Substitutions in a nanobody directed at a Muldoonvirus glutaredoxin

Target, glutaredoxin from Muldoonvirus: MIKVYGLPKRVENCYACKRTRQVLDALGVEYKYHEIYEMAGVISWKPGMRAVMQEARAVHGHSSVPLVYSGDTYVGGLRKLLEHLESLGYDTDI

Starting nanobody, numbered sequentially along the chain: EVQLVESGGGLVQAGGSLRLSCVASGITVEDDLMAWYRQPPGNERDWVATIVNSVPDYADSVKGRFTVSRDNAKNTLYLQMNSLEPEDTATYYCWDSDNKIWGQGTLVTVSS

The predicted pose of the binder on its target:
Amino acid sequence: MIKVYGLPKRVENCYACKRTRQVLDALGVEYKYHEIYEMAGVISWKPGMRAVMQEARAVHGHSSVPLVYSGDTYVGGLRKLLEHLESLGYDTDI
Amino acid sequence: EVQLVESGGGLVQAGGSLRLSCVASGITVEDDLMAWYRQPPGNERDWVATIVNSVPDYADSVKGRFTVSRDNAKNTLYLQMNSLEPEDTATYYCWDSDNKIWGQGTLVTVSS
């Protein structure tokens, strides 16, 4: 199961987050998209997302979005996801 | 003793620039989810920009004109505002989601 952590979809300002979803959808790869904060009312962290982002920064040096895991295994951002998918035999040139 | 203090507001002509500062005291905001909001006269407080770690985001109305940034050494959040328009006239507020606090606001007036 691919896990993607990124900006709220409503905002649509993260090209890499949007492209990640587009590629996974087009390839039929199962994934879950976790929005790291919510926009309703004042901006606030979604439950557990502060901890996820802090751990990625502390353990992997990853401080951007998207943040991608395969199960519990750190993958990286968009470019590392494409490399990971190609290693599994997907054609990511789409 | 925990507070956010905005500064840098003022009167500026349309097309001009201003840089707002939000200085935090009593807390360290390095890892915090922070945002800028603005309240135009007689209107509700509207979201302007958000920043966490290396990840900024912007309302459509300010994209390409405003830049949010953070200087962790100074415990300060910035909003660089370029190509200002009369519609940008508002009181600008700093928000720290992690500590759930607002600044007092700084007034920006953009004249035509």

None of these binders has been made or tested, and all structures and binding effects are computed predictions.

Round 1. The binder receives A35S in CDR1 and V55I in CDR2. A35 grazes target I43, and V55 packs against target L7, S64 and V65. Set against the starting design, the variant has superior predicted binding and becomes the running best. S35 still only grazes I43, while I55 packs against L7. The contacts offer no clear explanation, and the gain cannot be assigned to either substitution alone.

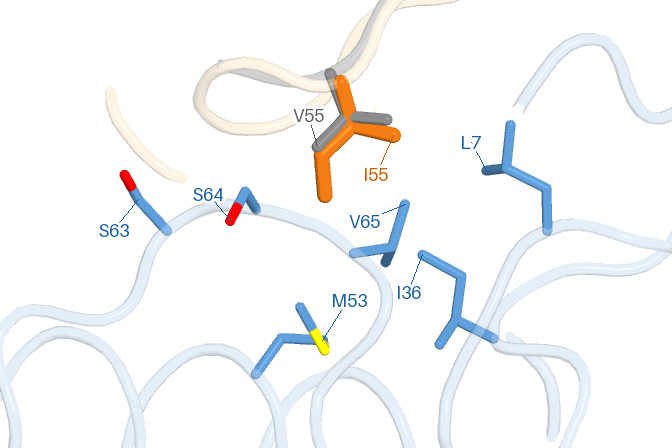
V55I near target L7, S64 and V65, with the old side chain gray, the new one orange and target residues blue. The close-ups each come from a single predicted structure, whose polar contacts are dashed; the text goes by what most predictions agree on, which may be fewer bonds.

Round 2. S35G removes the serine side chain that brushes target I43. This renders the binder far less sticky in the prediction, and S35 stays. G35 remains marginal to I43, but other binder contacts rearrange: T50 and W95 pick up target I43, D32 pairs with target R50, W47 loses I43, and D98 stops packing on target W45. Position 35 may matter chiefly by supporting the surrounding binder surface.

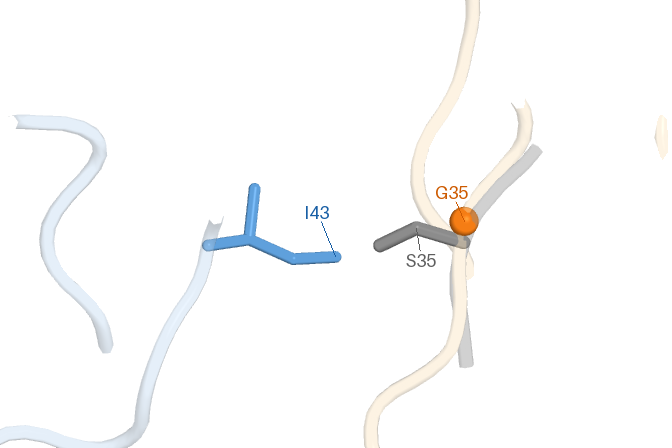
S35G beside target I43.

Round 3. S35A is combined with N53D and D57V in CDR2. All three old residues make only glancing contacts: S35 with target I43, N53 with target M53 and S63, and D57 with target V11, N13 and Y37. With these substitutions in place, predicted binding falls sharply, and none is kept. A35 still skims I43, D53 forms a salt bridge with target R57 and packs on S63, and V57 packs on target L7 and V11. These plausible new contacts do not account for the decline.

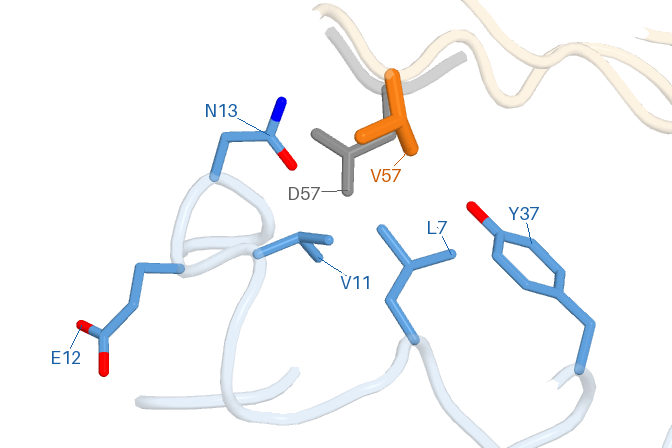
D57V near target L7, V11, N13 and Y37.

Round 4. E30K reverses a CDR1 charge that pairs with target R57, and Y58N replaces a CDR2 tyrosine at the fringe of target N13. The variant shows a loss in computed affinity and is dropped. The binder docks differently, with K30 just reaching target K3 and N58 making no stable contact. Repulsion between lysine and R57 is a likely contributor, although Y58N may share the cost.

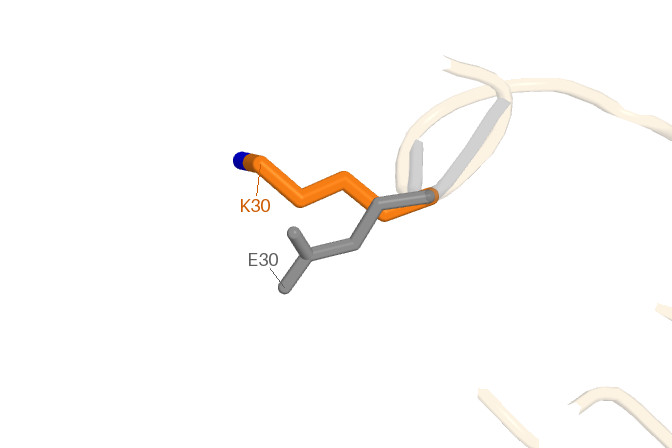
E30K, with the old binder superimposed on the new pose and no target residue close enough to draw.

Round 5. T28N alters a CDR1 residue with no lasting contact with the target. The change is about neutral for predicted binding, and the running best stands. N28 also stays clear of the target, which probably explains why one small polar residue serves as well as the other.

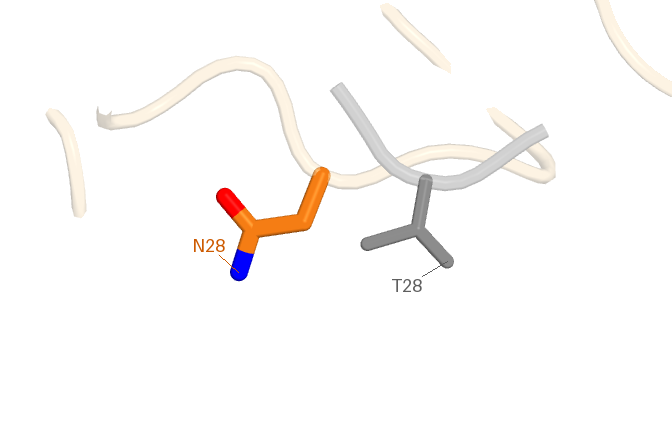
T28N, with no target residue close enough to draw.

Round 6. S35R puts a long, charged side chain where serine lightly meets target I43. Predicted binding after the substitution is weaker, and it is rejected. The binder adopts another pose, in which R35 packs on target P47 and hydrogen-bonds to its backbone. The original arrangement probably has no room for arginine.

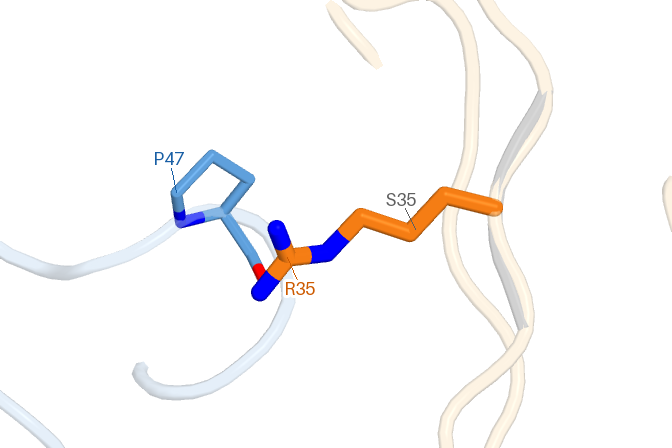
S35R near target P47, with the old binder superimposed on the new pose.

Round 7. S35A accompanies S54G and I55F in CDR2. S35 borders target I43, S54 has no persistent contact, and I55 packs on target L7. Compared with the running best, the variant has inferior modelled binding and is set aside. A35 and G54 are no more engaged than their predecessors, F55 spreads across target L7, N13 and C14, and binder D32 pairs with target R50. The broader contact may be offset by loss of the S35 hydroxyl or by a more flexible loop, but these effects are not separated.

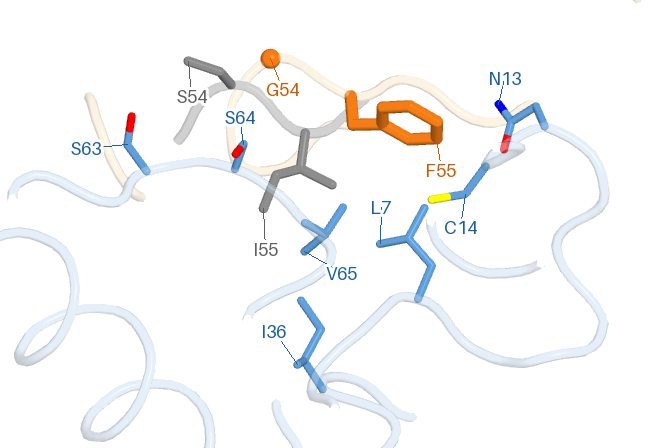
I55F and S54G near target L7, N13, C14 and S63 to V65.

Round 8. D57P and D98R replace two binder aspartates. D57 skims target V11, N13 and Y37, while D98 in CDR3 hydrogen-bonds to target W45, packs on W45 and R50, and forms a salt bridge with R50. The pair is predicted to make the binder much less sticky and is discarded. No reliable docking emerges. Arginine facing R50 would turn attraction into repulsion, and proline could distort the binder backbone; either might be responsible.

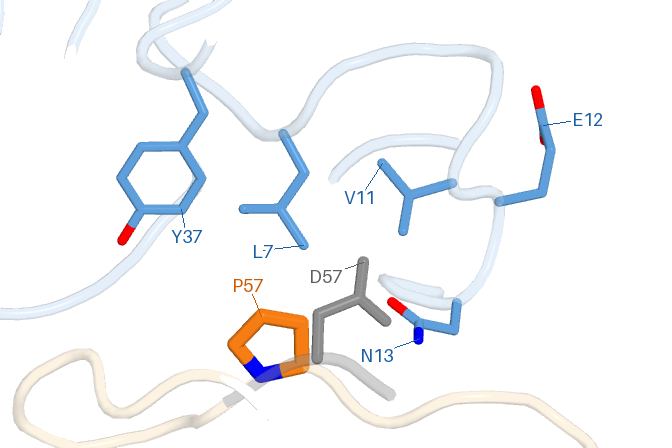
D57P near target L7, V11, N13 and Y37.

Round 9. D57E lengthens the acid lying loosely by target V11, N13 and Y37, and Y58F removes the hydroxyl from a ring that grazes N13. With both in place, computed binding falls, so neither is retained. E57 packs on target L7, V11 and N13 and hydrogen-bonds to N13, F58 stays peripheral, and binder N53 gains a hydrogen bond to the backbone of target S63. The contacts leave the loss unexplained.

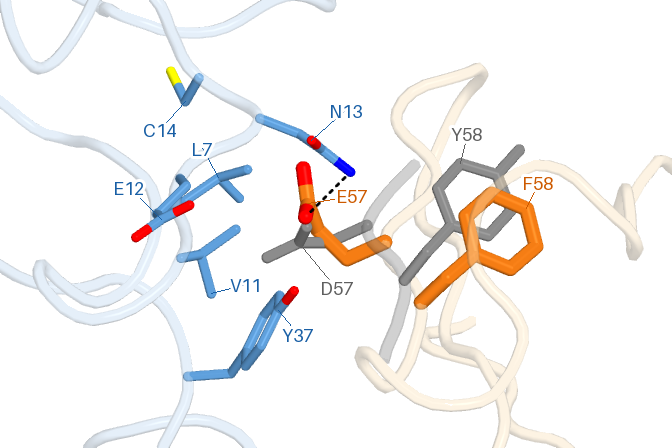
D57E and Y58F near target L7, V11, N13 and Y37.

Round 10. L33R replaces the CDR1 leucine that packs against target Y37, I43, S44 and W45. The result is a large loss in predicted affinity, and L33 stays. The variant cannot be placed on the target with any certainty. This largely hydrophobic strand surface probably accommodates neither the length nor the charge of arginine.

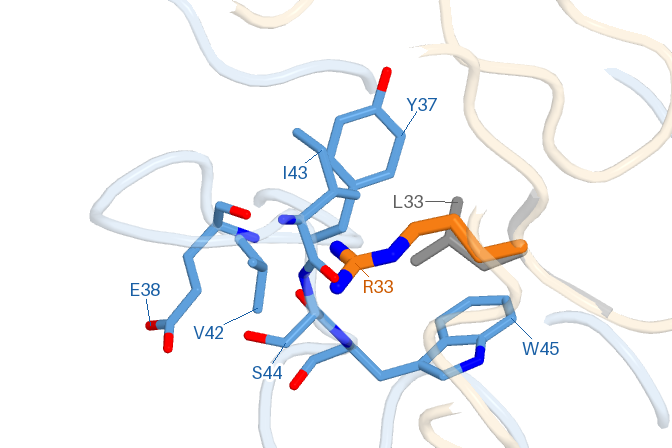
L33R near target Y37, I43, S44 and W45, with the variant superimposed on the earlier design's pose.

Round 11. P56L replaces a CDR2 proline that has no stable target contact. The change helps predicted binding, and the variant becomes the running best. L56 does not engage the target either, but binder S54 now packs on target S63 and binder D57 hydrogen-bonds to target Y37. Meanwhile, binder E30 loses its salt bridge to target R57, and binder D98 its packing on target W45. The benefit is probably indirect, arising as the loop resettles without proline.

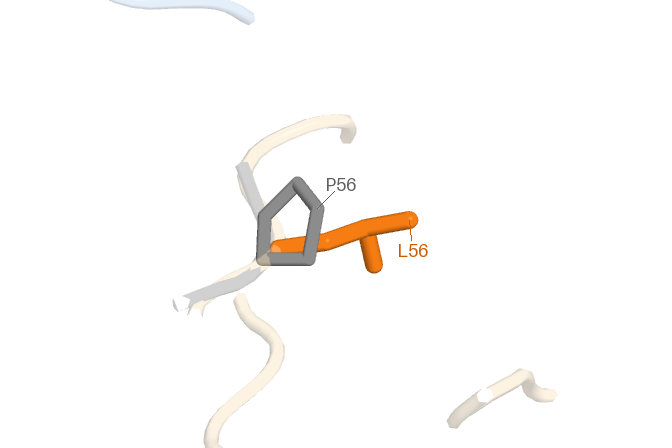
P56L, with no target residue close enough to draw.

Round 12. N53Y replaces an asparagine that now hydrogen-bonds to target R57 and packs on target S63. Predicted binding is about the same, and the running best is unchanged. Y53 packs on target M53, R57 and S63, and binder E30 recovers its salt bridge to R57. These gains may roughly balance the lost hydrogen bond.

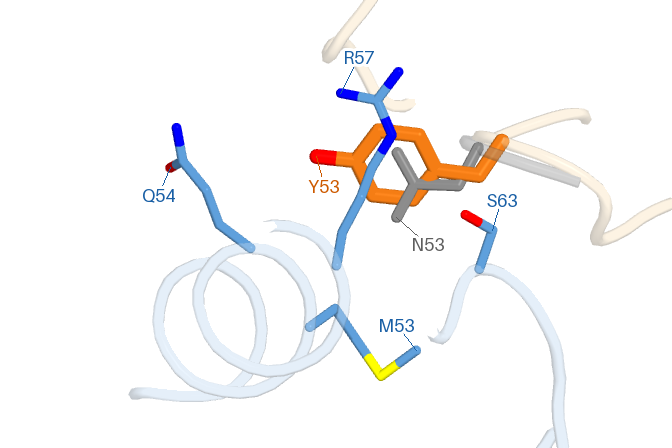
N53Y near target M53, R57 and S63.

Round 13. S35G is paired with D57T. S35 brushes target I43, while D57 at this stage packs on target L7 and N13 and hydrogen-bonds to target N13 and Y37. Against the running best, computed binding is far inferior, and the pair is rejected. G35 loses touch with the target, T57 keeps only L7 and Y37, and binder Y58 loses its backbone hydrogen bond to N13. Given round 2, S35G could explain much of the drop, with loosening around N13 possibly adding to it.

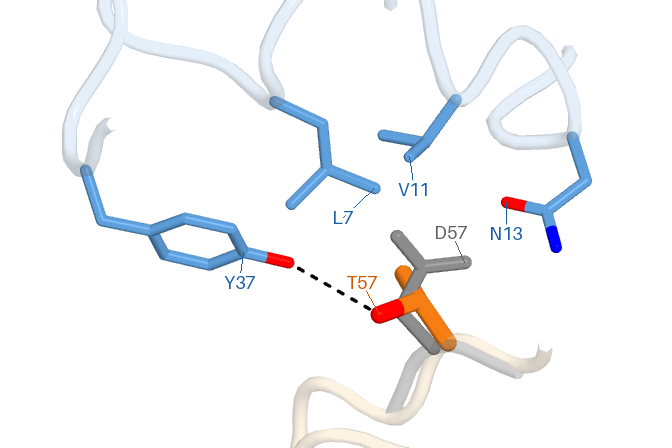
D57T near target L7, V11, N13 and Y37.

Round 14. L33F puts an aromatic ring in place of the leucine seated among target Y37, I43, S44 and W45. This makes the binder far less sticky in the model, and leucine is retained. As with arginine, no dependable pose is found. Hydrophobicity alone seems insufficient, and the site probably selects for leucine's size and shape.

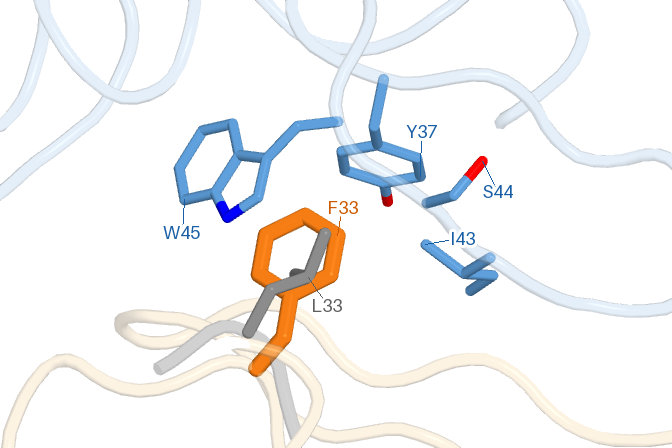
L33F near target Y37, I43, S44 and W45.

Round 15. D57G removes the side chain that packs on target L7 and N13 and hydrogen-bonds to target N13 and Y37. With glycine in place, predicted binding falls, and D57 stays. G57 only skims target V11, N13 and Y37. Binder S54 also loses its hold on target S63, and binder K63 its hydrogen bond to N13. Aspartate probably supplies polar contacts while helping to position the loop.

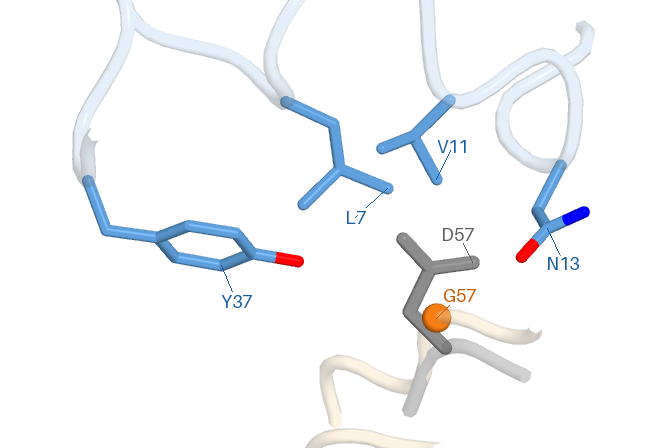
D57G near target L7, V11, N13 and Y37.

Round 16. D31Q and D98M neutralize two binder acids. D31 in CDR1 pairs with target R57, and D98 pairs with and packs on target R50 while hydrogen-bonding to target W45. The variant suffers a large loss in computed affinity and is dropped. Q31 merely grazes target Q54 and R57, and M98 keeps only the packing on R50. Losing the salt bridges to these helical arginines is the likely cause, though the share of each substitution is unknown.

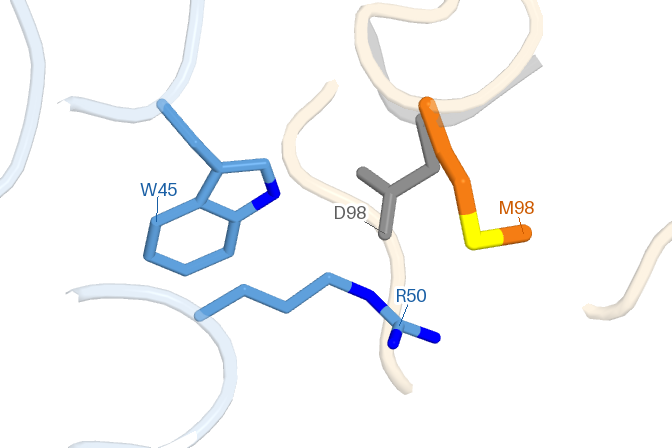
D98M near target W45 and R50.

Round 17. T28N and N53Y are combined with L56P, which restores the original proline. T28 and L56 have no stable target contacts, while N53 hydrogen-bonds to target R57 and packs on target S63. The combination helps predicted binding and becomes the running best. N28 remains off the interface, Y53 lies across target M53, S63, S64 and V65, and the P56 backbone hydrogen-bonds to target N13. Binder I55 trades target S64 for N13, and binder S54 releases target S63. Since T28N and N53Y were each neutral earlier and removing proline helped, the effects appear to depend on context. Proline may shape the loop to suit tyrosine, but no variant isolates this.

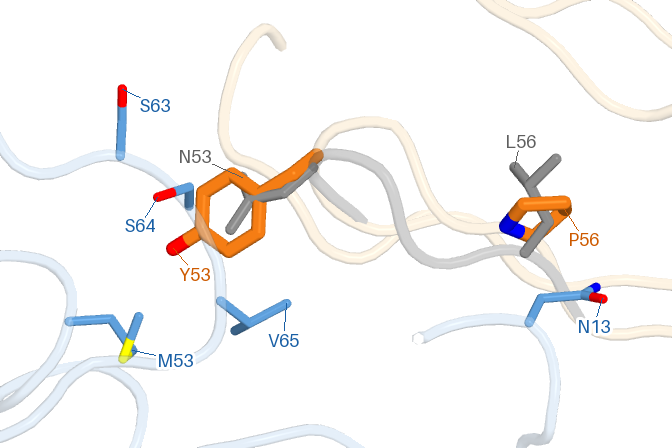
N53Y and L56P near target N13, M53 and S63 to V65, with the old binder superimposed on the new pose.

Round 18. S35D, Y53F and S97Y are introduced together. S35 borders target I43, Y53 packs on target M53 and S63 to V65, and S97 in CDR3 hydrogen-bonds to the I43 backbone. Predicted binding is much weaker, and none is kept. The pose shifts, and none of the new residues holds a contact. Binder L33 loses target Y37, and binder Y37 loses target V42 and the I43 backbone. Added charge or bulk beside I43 may displace the binder, though Y53F cannot be excluded.

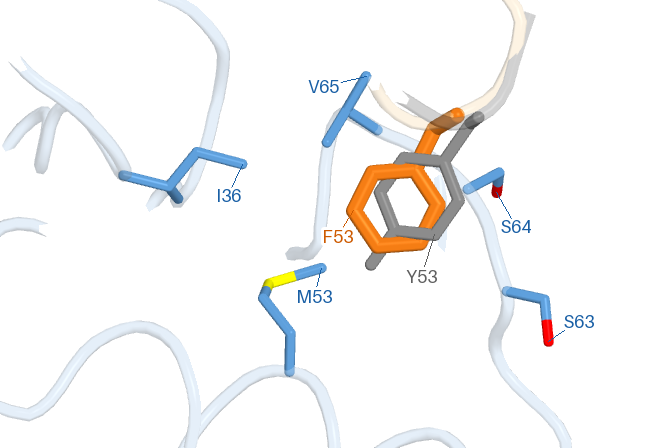
Y53F near target M53, S63, S64 and V65.

The best design overall comes from round 17 and carries T28N, A35S, N53Y and V55I. Its interface is modelled with confidence, and its predicted binding is far better than that of the starting nanobody.

Final sequence: EVQLVESGGGLVQAGGSLRLSCVASGINVEDDLMSWYRQPPGNERDWVATIVYSIPDYADSVKGRFTVSRDNAKNTLYLQMNSLEPEDTATYYCWDSDNKIWGQGTLVTVSS

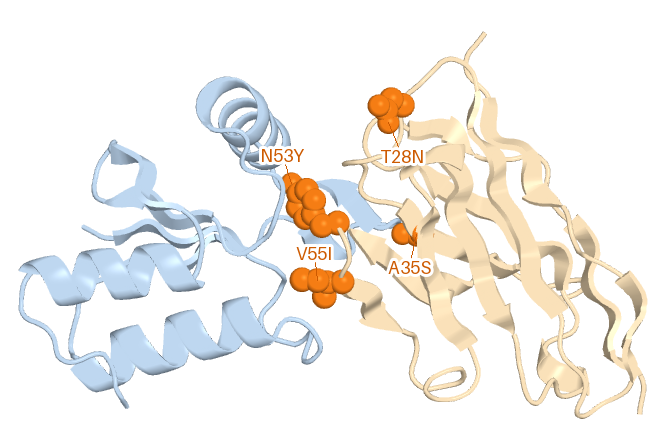
The final complex, with the target pale blue, the binder pale orange and side chains that differ from the start as orange spheres.

The predictions favor a binder that fits closely over the target strand surface at Y37, M39 and V42 to W45. Leucine is preferred at binder position 33, where both arginine and phenylalanine are very costly, and a small, neutral serine at 35, where glycine and arginine fare worse. Binder Y37, W47, T50, V52, W95 and W102 complete the packing, and binder Y37, W95 and S97 hydrogen-bond to the backbone of target I43. Of these, only S97 is varied, and only in combination.

Around this core, the predictions favor acids facing the target's arginines: binder E30 and D31 for R57, D98 for R50 and, in the final model, D57 for R10. Every variant that replaces one of them ranks lower, although only D57 is changed alone. In CDR2, the preferred combination has Y53 on target M53 and S63 to V65, I55 on target L7, N13 and C14, and the P56 backbone bonded to N13. The predictions argue against crowding the strand surface, neutralizing or reversing the acids, and treating an added contact as sufficient evidence of improvement.